# Reshaping a minibinder against a Planctomycetota sulfotransferase

Our target was a sulfotransferase family protein from Planctomycetota, possibly just one domain of it.

Target sequence: MYALPVGTRTRMRTDAMPIFEKNGRRVAFIHIPKAAGSSVETMFRADGWSTSLYKEAYDGYTVSEQHRTYASVKETVGDLDEIDSFVITRDPLSRLISEWHYQTEKVKSSKLNFDDFVRHVECSLKLHKNYWDNHWRSQVDFLDENIDAVIKMESMNRELPDFLRNKGIMEDPRIPHVNRHEKKSVDGGLHISAESKDRILRMYGRDYVVLGYEPVFPETG

Starting binder: MIKNVNFKYSGEASLELMYEYIESSIRVAIAAGEMSDLKPDAENKILTFKKKGETYRLKITKI

Backbone model:
């Protein structure tokens, strides 16, 4: 049996909050897992921004500080609505495929079937939506009406620099890896069962509708 | 030799959901090489599988 709940026992709580600071200026980046978070963090660090360390406020939660939703961060940072903020979203299927590759490394086996993975994700989310450090959580759950910019990963090379310049956050923002290793993207050849397509639409239907993504699957059955 | 395990749980999750979650967890463990020989019996809410040379029969019950 995969008998032990693994996500409830982590001790990774001294991680930085999703707030960058430089020269008294604060910028909140709501970091949706598998949606360009490493690129954003690398760019801000290269421009001299730091993150604040906070004591954990999550008794009974397993979410790392960097993966908190806007609402959750606001519970700790009372003036969050006054801080310039942005979030990067991603095509829901592409995000799930990226997570599948991540989980394949965790189980150290190329035999992790995508349809089995999708079923496991859906079952897990029905039990606990925070499962696996918010990696599987719907992107809409991270959002709030007070977020200044909701930027699609697929167009962030144009939109993120524009936002950062317009807010006076960075003069010459440079996204550090425009062509991240694309081997793990929505490459063709992946078969997705009809049942898995239905599961994906159940899990992430709000993401498609609210964020304006179209549900396109590489192989239709 | 079969190890019979009575898995009893409470809470909001339906029996059907808990069964499906545990079955899906075992399939991930099989992909990792930690388990094998899964034999689901959804009608009786029983999962039979092998781990480290031993056969387990897991009966799932909501209380």
């Amino acid at each position: 049996m995969y008998a032990l709940p693994v996500g409830t026992r982590t001790r990774m709580r001294t991680d930085a909050m999703p707030i960058f600071e430089k020269n008294g200026r604060r910028v909140a980046f709501i970091h949706i897992p598998k949606a360009a978070g490493s690129s954003v963090e690398t760019m801000f660090r290269a421009d001299g921004w730091s993150t604040s360390l906070y004591k954990e406020a999550y008794d009974g939660y397993t979410v790392s500080e960097q993966h908190r939703t806007y609402a959750s961060v606001k519970e700790t940072v009372g003036d969050l609505d006054e801080i310039d903020s942005f979030v990067i979203t991603r095509d829901p299927l592409s995000r799930l495929i990226s997570e599948w590759h991540y989980q394949t490394e965790k189980v150290k086996s190329s035999k992790l079937n995508f349809d089995d993975f999708v079923r496991h994700v859906e079952c897990s989310l029905k039990l606990h939506k925070n499962y696996w450090d918010n990696h599987w959580r719907s992107q809409v759950d991270f959002l709030d009406e007070n977020i200044d910019a909701v930027i699609k990963m697929e167009s962030m090379n144009r939109e993120l620099p524009d936002f950062l310049r317009n807010k006076g956050i960075m003069e010459d923002p440079r996204i550090p890896h425009v062509n991240r290793h694309e081997k793990k993207s929505v490459d063709g050849g992946l078969h997705i069962s009809a049942e898995s397509k239905d599961r994906i639409l159940r899990m992430y239907g709000r993401d498609y509708v609210v964020l304006g993504y179209e549900p396109v699957f590489p192989e239709t059955g | 030799m079969i190890k019979n395990v009575n898995f009893k749980y409470s809470g909001e999750a339906s029996l059907e959901l808990m069964y499906e979650y545990i079955e899906s967890s075992i399939r991930v463990a099989i992909a990792a090489g930690e388990m094998s020989d899964l034999k689901p019996d959804a009608e009786n809410k029983i999962l039979t599988f092998k781990k480290k040379g031993e056969t387990y029969r897991l009966k799932i019950t909501k209380i």

Every structure and binding change here was predicted by computation, not observed in an experiment.

## Leucine 17 to tyrosine, isoleucine 26 to tyrosine

This double tyrosine variant was predicted to bind far less strongly than the starting design, our first running best. On the binder's first helix, Leu17 had rested against the target's Lys126 and Leu127, while Ile26 had no regular partner. The variant yielded no reliable pose, so we could not tell which ring was the trouble.

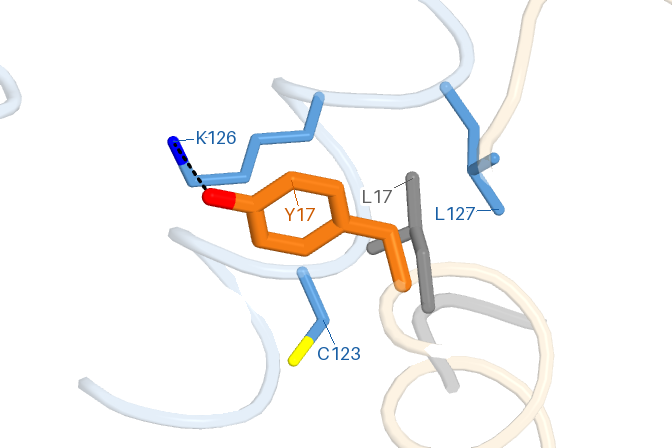
Leucine 17 to tyrosine, with the old side chain gray, the new one orange, and target Cys123, Lys126 and Leu127 blue. Each close-up shows one of several predicted models, with close polar atoms joined by dashes; the discussion ignores those that don't recur across predictions.

## Glutamate 20 to phenylalanine, glutamate 23 to methionine

Swapping in phenylalanine and methionine left a much weaker predicted binder. Both glutamates, on that same helix, had formed salt bridges with the target's Arg119, and Glu20 also paired with its Arg199. Hydrophobic side chains cannot balance those positive charges, which may be why no convincing complex emerged.

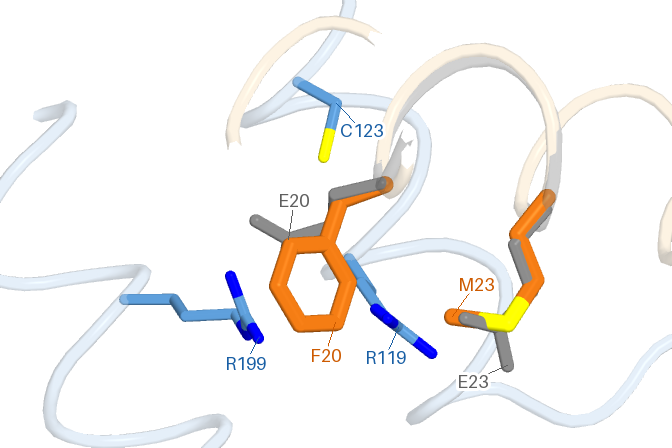
Glutamate 20 to phenylalanine and glutamate 23 to methionine, overlaid on the earlier pose beside target Arg119, Cys123 and Arg199.

## Glutamate 23 to glutamine, alanine 32 to lysine

We could expect far weaker binding from this variant than from the running best. Its placement was uncertain, but the chemistry offered clues. Glutamine kept the shape of Glu23 without its charge, and lysine put a long, charged chain where Ala32 had met the target's Val107.

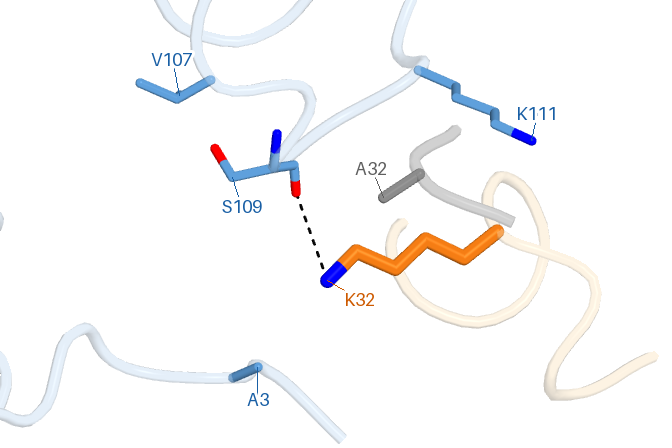
Alanine 32 to lysine, near target Val107, Ser109 and Lys111.

## Glutamate 23 to tyrosine, alanine 31 to leucine, alanine 32 to tryptophan

These three replacements were likely a major setback, and left no trustworthy pose. The binder's Ala31 had lain against target Leu112, its backbone hydrogen bonded to target Ser109. Enlarging both alanines may have crowded that loop, though the salt bridge from Glu23 was also forfeited.

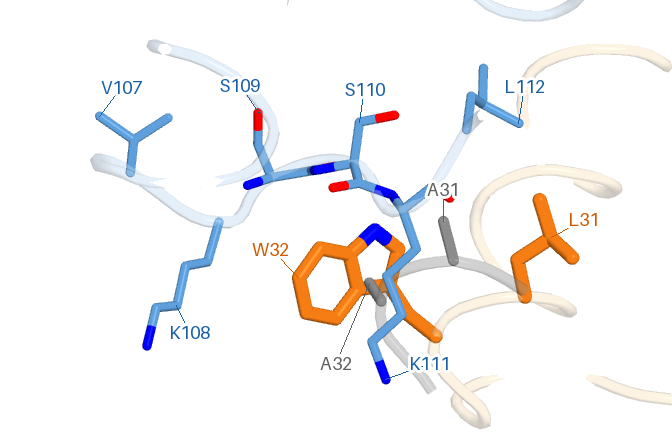
Alanine 31 to leucine and alanine 32 to tryptophan, along the target stretch from Val107 to Leu112.

## Valine 28 to tryptophan, lysine 52 to aspartate

When we assessed this variant, its predicted binding was stronger than that of the running best. Val28, on the binder's first helix, had reached only the target's His120. Tryptophan kept that contact and extended to target Gln103, Leu112, Phe117 and Trp136, apparently filling a largely hydrophobic pocket. Position 52, in a loop, had no lasting contact either way, so the ring was the likelier cause. Both replacements were carried forward.

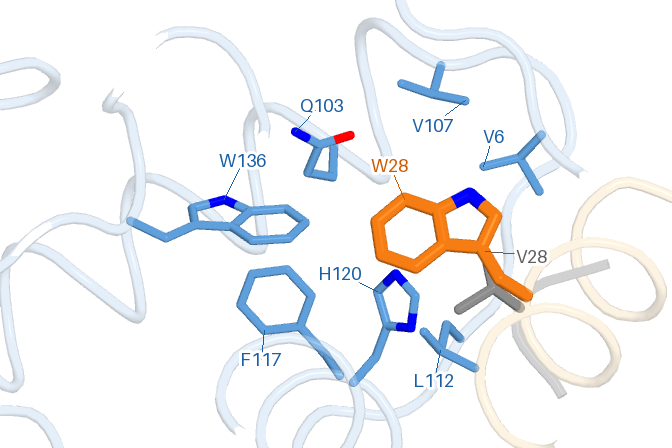
Valine 28 to tryptophan, among target Gln103, Leu112, Phe117, His120 and Trp136.

## Glutamate 23 to lysine, serine 24 to isoleucine

Bringing in lysine and isoleucine made the binder much weaker in the model, with no dependable pose. Lysine reversed the charge facing the target's Arg119, and isoleucine removed the hydroxyl of Ser24, which had hydrogen bonded to the target's His120. Either could have hurt.

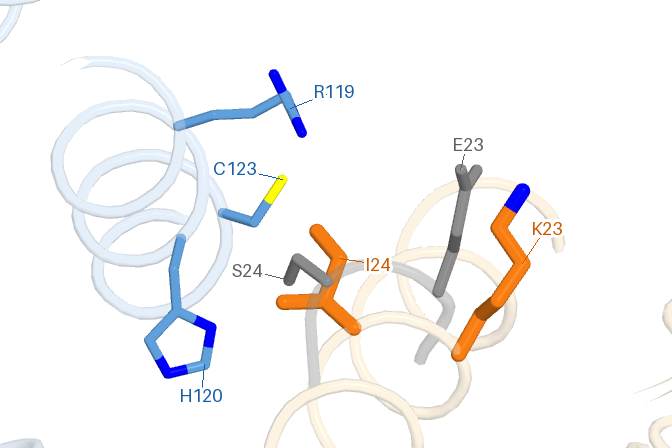
Glutamate 23 to lysine and serine 24 to isoleucine, beside target Arg119, His120 and Cys123.

## Arginine 27 to alanine, glutamate 34 to aspartate

This variant was expected to bind about as well as the running best, and we did not keep it. The binder's Arg27 had sat near the target's Arg119, positive against positive. Alanine removed that pairing but only grazed target Leu112 and Arg119, while loop position 34 stayed uninvolved. Perhaps the repulsion had cost little.

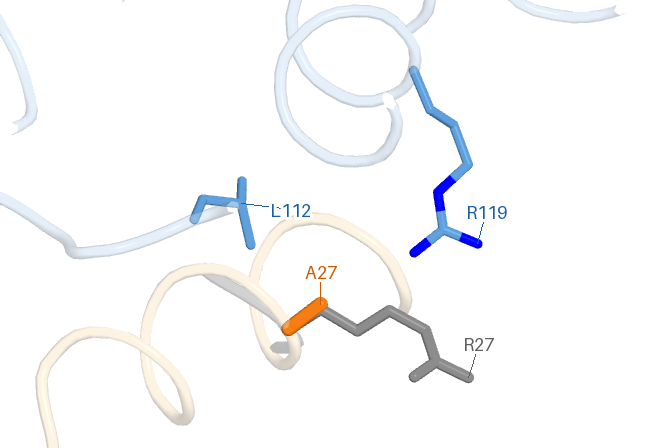
Arginine 27 to alanine, near target Leu112 and Arg119.

## Alanine 13 to valine, leucine 17 to methionine, tyrosine 21 to phenylalanine

These conservative replacements were likely a setback. Valine, in a binder loop, made fuller contact with the target's Leu127. But methionine held only target Lys126, giving up Cys123 and Leu127, and phenylalanine, in the first helix, traded target His120 for Tyr131. The losses seemed to outweigh the gains.

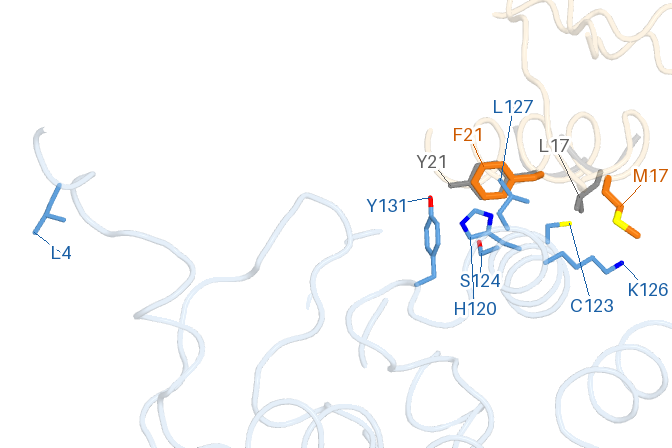
Leucine 17 to methionine and tyrosine 21 to phenylalanine, facing target His120, Cys123, Lys126, Leu127 and Tyr131.

## Tyrosine 9 to leucine, leucine 17 to asparagine, glutamate 20 to lysine

Here, computed binding fell far below the running best, and the pose was unresolved. Tyr9, on the binder's first strand, had made no consistent contact. The likelier problems were a polar asparagine where leucine had covered target Cys123 and Leu127, and a lysine where glutamate had paired with target Arg119 and Arg199.

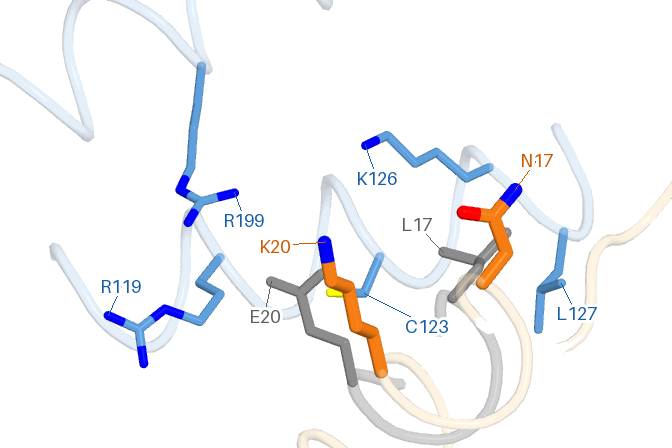
Leucine 17 to asparagine and glutamate 20 to lysine, near target Arg119, Cys123, Lys126, Leu127 and Arg199.

## Methionine 18 to tryptophan, tyrosine 21 to isoleucine

Swapping in this pair gave a far weaker predicted binder that could not be placed reliably. The binder's Met18 had only brushed the target, whereas Tyr21 had spread across target His120, Cys123, Ser124 and Leu127. Isoleucine probably could not cover that surface, although the bulky tryptophan may also have interfered.

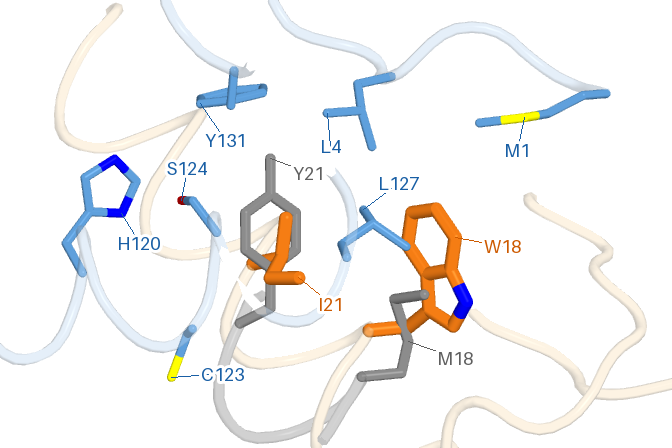
Methionine 18 to tryptophan and tyrosine 21 to isoleucine, near target His120, Cys123, Ser124, Leu127 and Tyr131.

## Serine 24 to threonine, lysine 39 to valine, isoleucine 60 to valine

We could expect stronger binding from this variant than from the running best. Threonine preserved the hydrogen bond to target His120 and added contact with target Arg119, plausibly through its extra methyl group. The binder's Tyr21 also settled against target Tyr131. Both valines lay on strands without sustained target contact, and their share was unknown. All three replacements went forward.

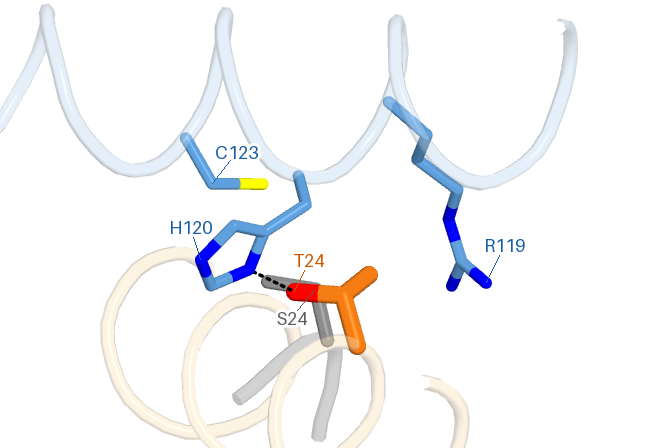
Serine 24 to threonine, beside target Arg119, His120 and Cys123.

## Alanine 13 to glycine, alanine 31 to glycine

The two glycines were likely a wash, and the running best stood. Position 13 still only skimmed target Leu127. Gly31 kept a backbone hydrogen bond with target Lys111 but no longer nestled against that residue or Leu112. New contacts may have compensated, from the binder's Met18 to target Leu127 and its Trp28 to target Ser109 and Ser110.

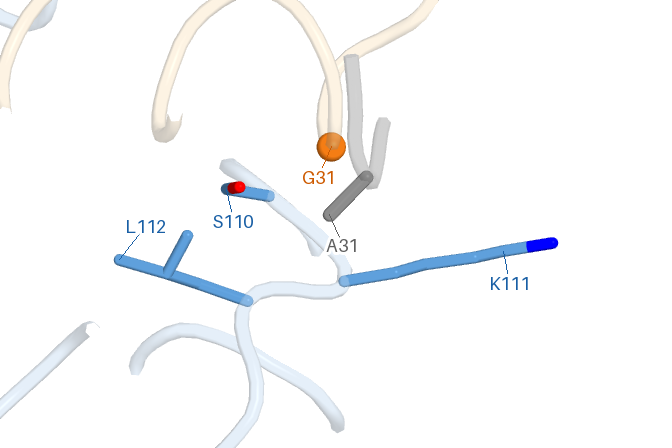
Alanine 31 to glycine, beside target Ser110, Lys111 and Leu112.

## Serine 25 to asparagine, alanine 31 to phenylalanine

This variant's modelled binding was far weaker than that of the running best, and no credible pose emerged. The binder's Ser25 had been only marginally in contact with target His120. Its Ala31, however, sat close against the target's loop. Glycine had been tolerated there, while the leucine and phenylalanine variants both fared badly, suggesting limited room, though neither replacement was tested alone.

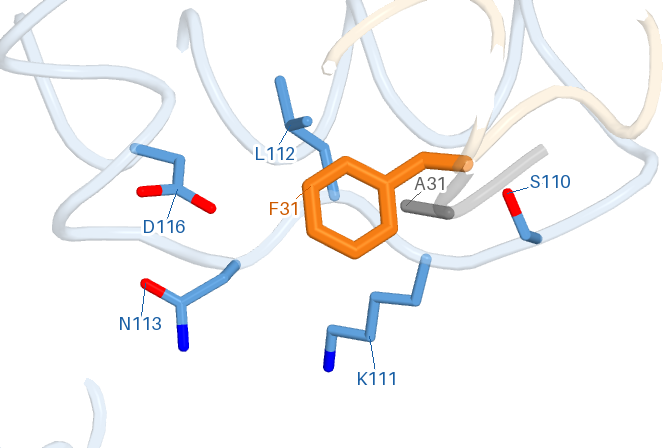
Alanine 31 to phenylalanine, near target Ser110, Lys111, Leu112 and Asp116.

## Glutamate 20 to lysine, glutamate 34 to aspartate

Introducing lysine and aspartate left a much weaker predicted binder, again without a settled pose. The binder's Glu34 had only glanced against target Lys108, and aspartate there had appeared harmless in an earlier variant. That pointed to position 20, where lysine would have turned attraction to target Arg119 and Arg199 into repulsion.

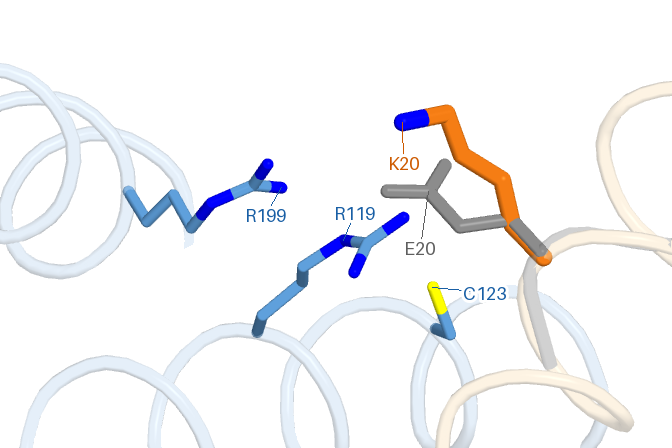
Glutamate 20 to lysine, overlaid on the earlier pose beside target Arg119, Cys123 and Arg199.

## Tyrosine 9 to aspartate, glutamate 23 to threonine

This variant was expected to bind much more weakly than the running best. The binder shifted, and its Asp9 found a salt bridge with target Arg137. But Thr23 could not retain the bridge to target Arg119, while the binder's Glu20 stopped leaning on that arginine and its Tyr21 left target Tyr131. The new charge pair apparently could not repay those losses.

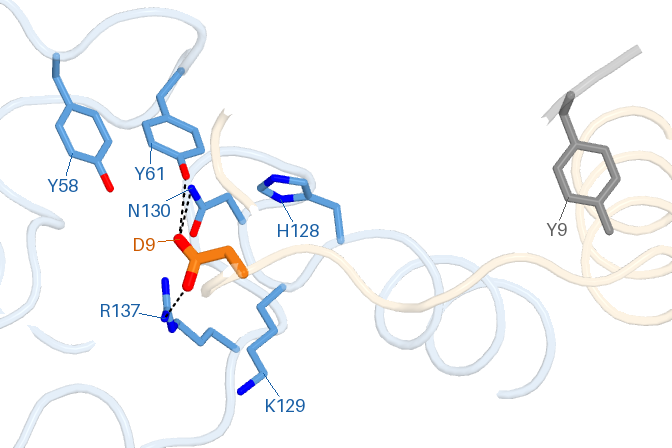
Tyrosine 9 to aspartate, with the old binder overlaid on the new pose, near target Lys129, Asn130 and Arg137.

## Tyrosine 9 to histidine, glutamate 20 to asparagine, tryptophan 28 to phenylalanine

Together these were likely a large setback, and the pose moved. The binder's His9 found no regular partner, and Asn20 lost the salt bridges to both target arginines. Phe28 still met target Leu112, Phe117 and His120, but lost Gln103, Lys108 and the hydrogen bond to Ser110. The missing charge and smaller ring could both have contributed.

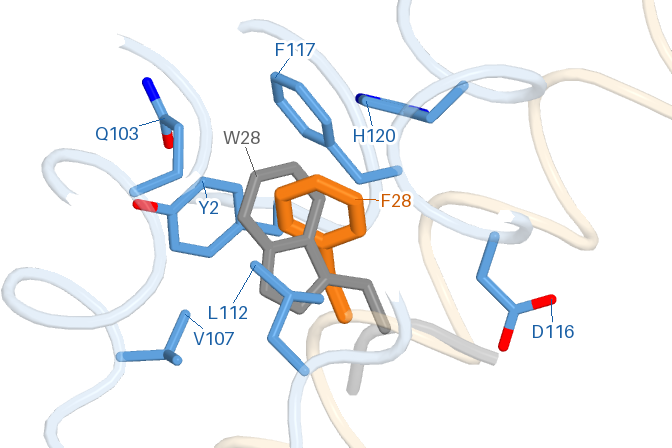
Tryptophan 28 to phenylalanine, among target Gln103, Leu112, Phe117 and His120.

## Methionine 1 to glutamine, glutamate 16 to aspartate

On assessment, this variant was predicted to bind more strongly than the running best, and we kept both replacements. Neither the binder's first residue nor position 16, in its first helix, engaged the target steadily before or after. The contacts did not explain the gain.

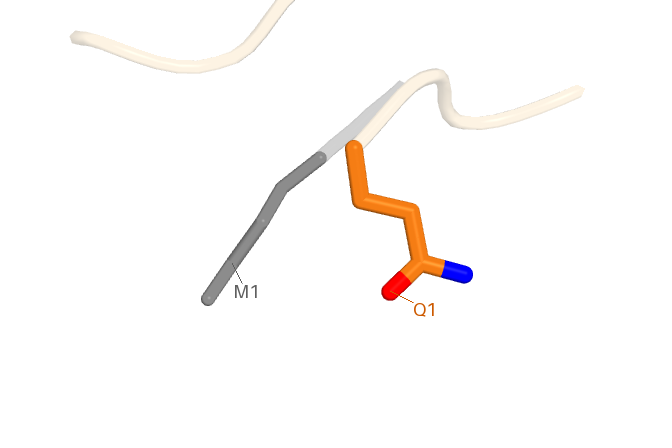
Methionine 1 to glutamine, with no target residue close enough to draw.

## The final design and what this target wanted

That last variant was our overall best, with a confidently modelled interface and far stronger predicted binding than the start. It carried Gln1, Asp16, Thr24, Trp28, Val39, Asp52 and Val60.

Final binder: QIKNVNFKYSGEASLDLMYEYIETSIRWAIAAGEMSDLVPDAENKILTFKKDGETYRLKVTKI

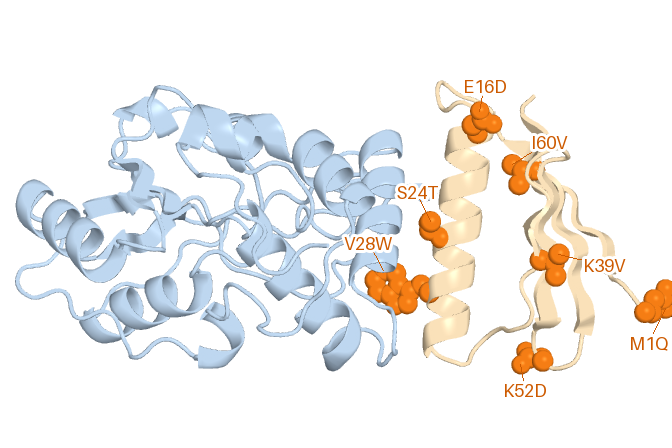
The final complex, with the target pale blue, the binder pale orange, and side chains that differ from the start as orange spheres.

So what did the predictions favor? One face of the binder's first helix carried the interface. It called for glutamates at 20 and 23, facing target Arg119 and, for Glu20, Arg199. It favored leucine at 17 and tyrosine at 21 over the target's Cys123 and Leu127, a small hydroxyl-bearing threonine at 24 for target His120, and tryptophan at 28 in the pocket by target Leu112 and Phe117. Small residues suited binder positions 31 and 32, against the target's loop, where the binder's Glu34 ended up paired with target Lys108.

The predictions argued against removing or reversing the charge at binder position 20 or 23, shrinking the rings at 21 and 28, or adding bulk at 31 and 32. Because replacements always came in groups, these preferences remained inferences, best supported for the two glutamates.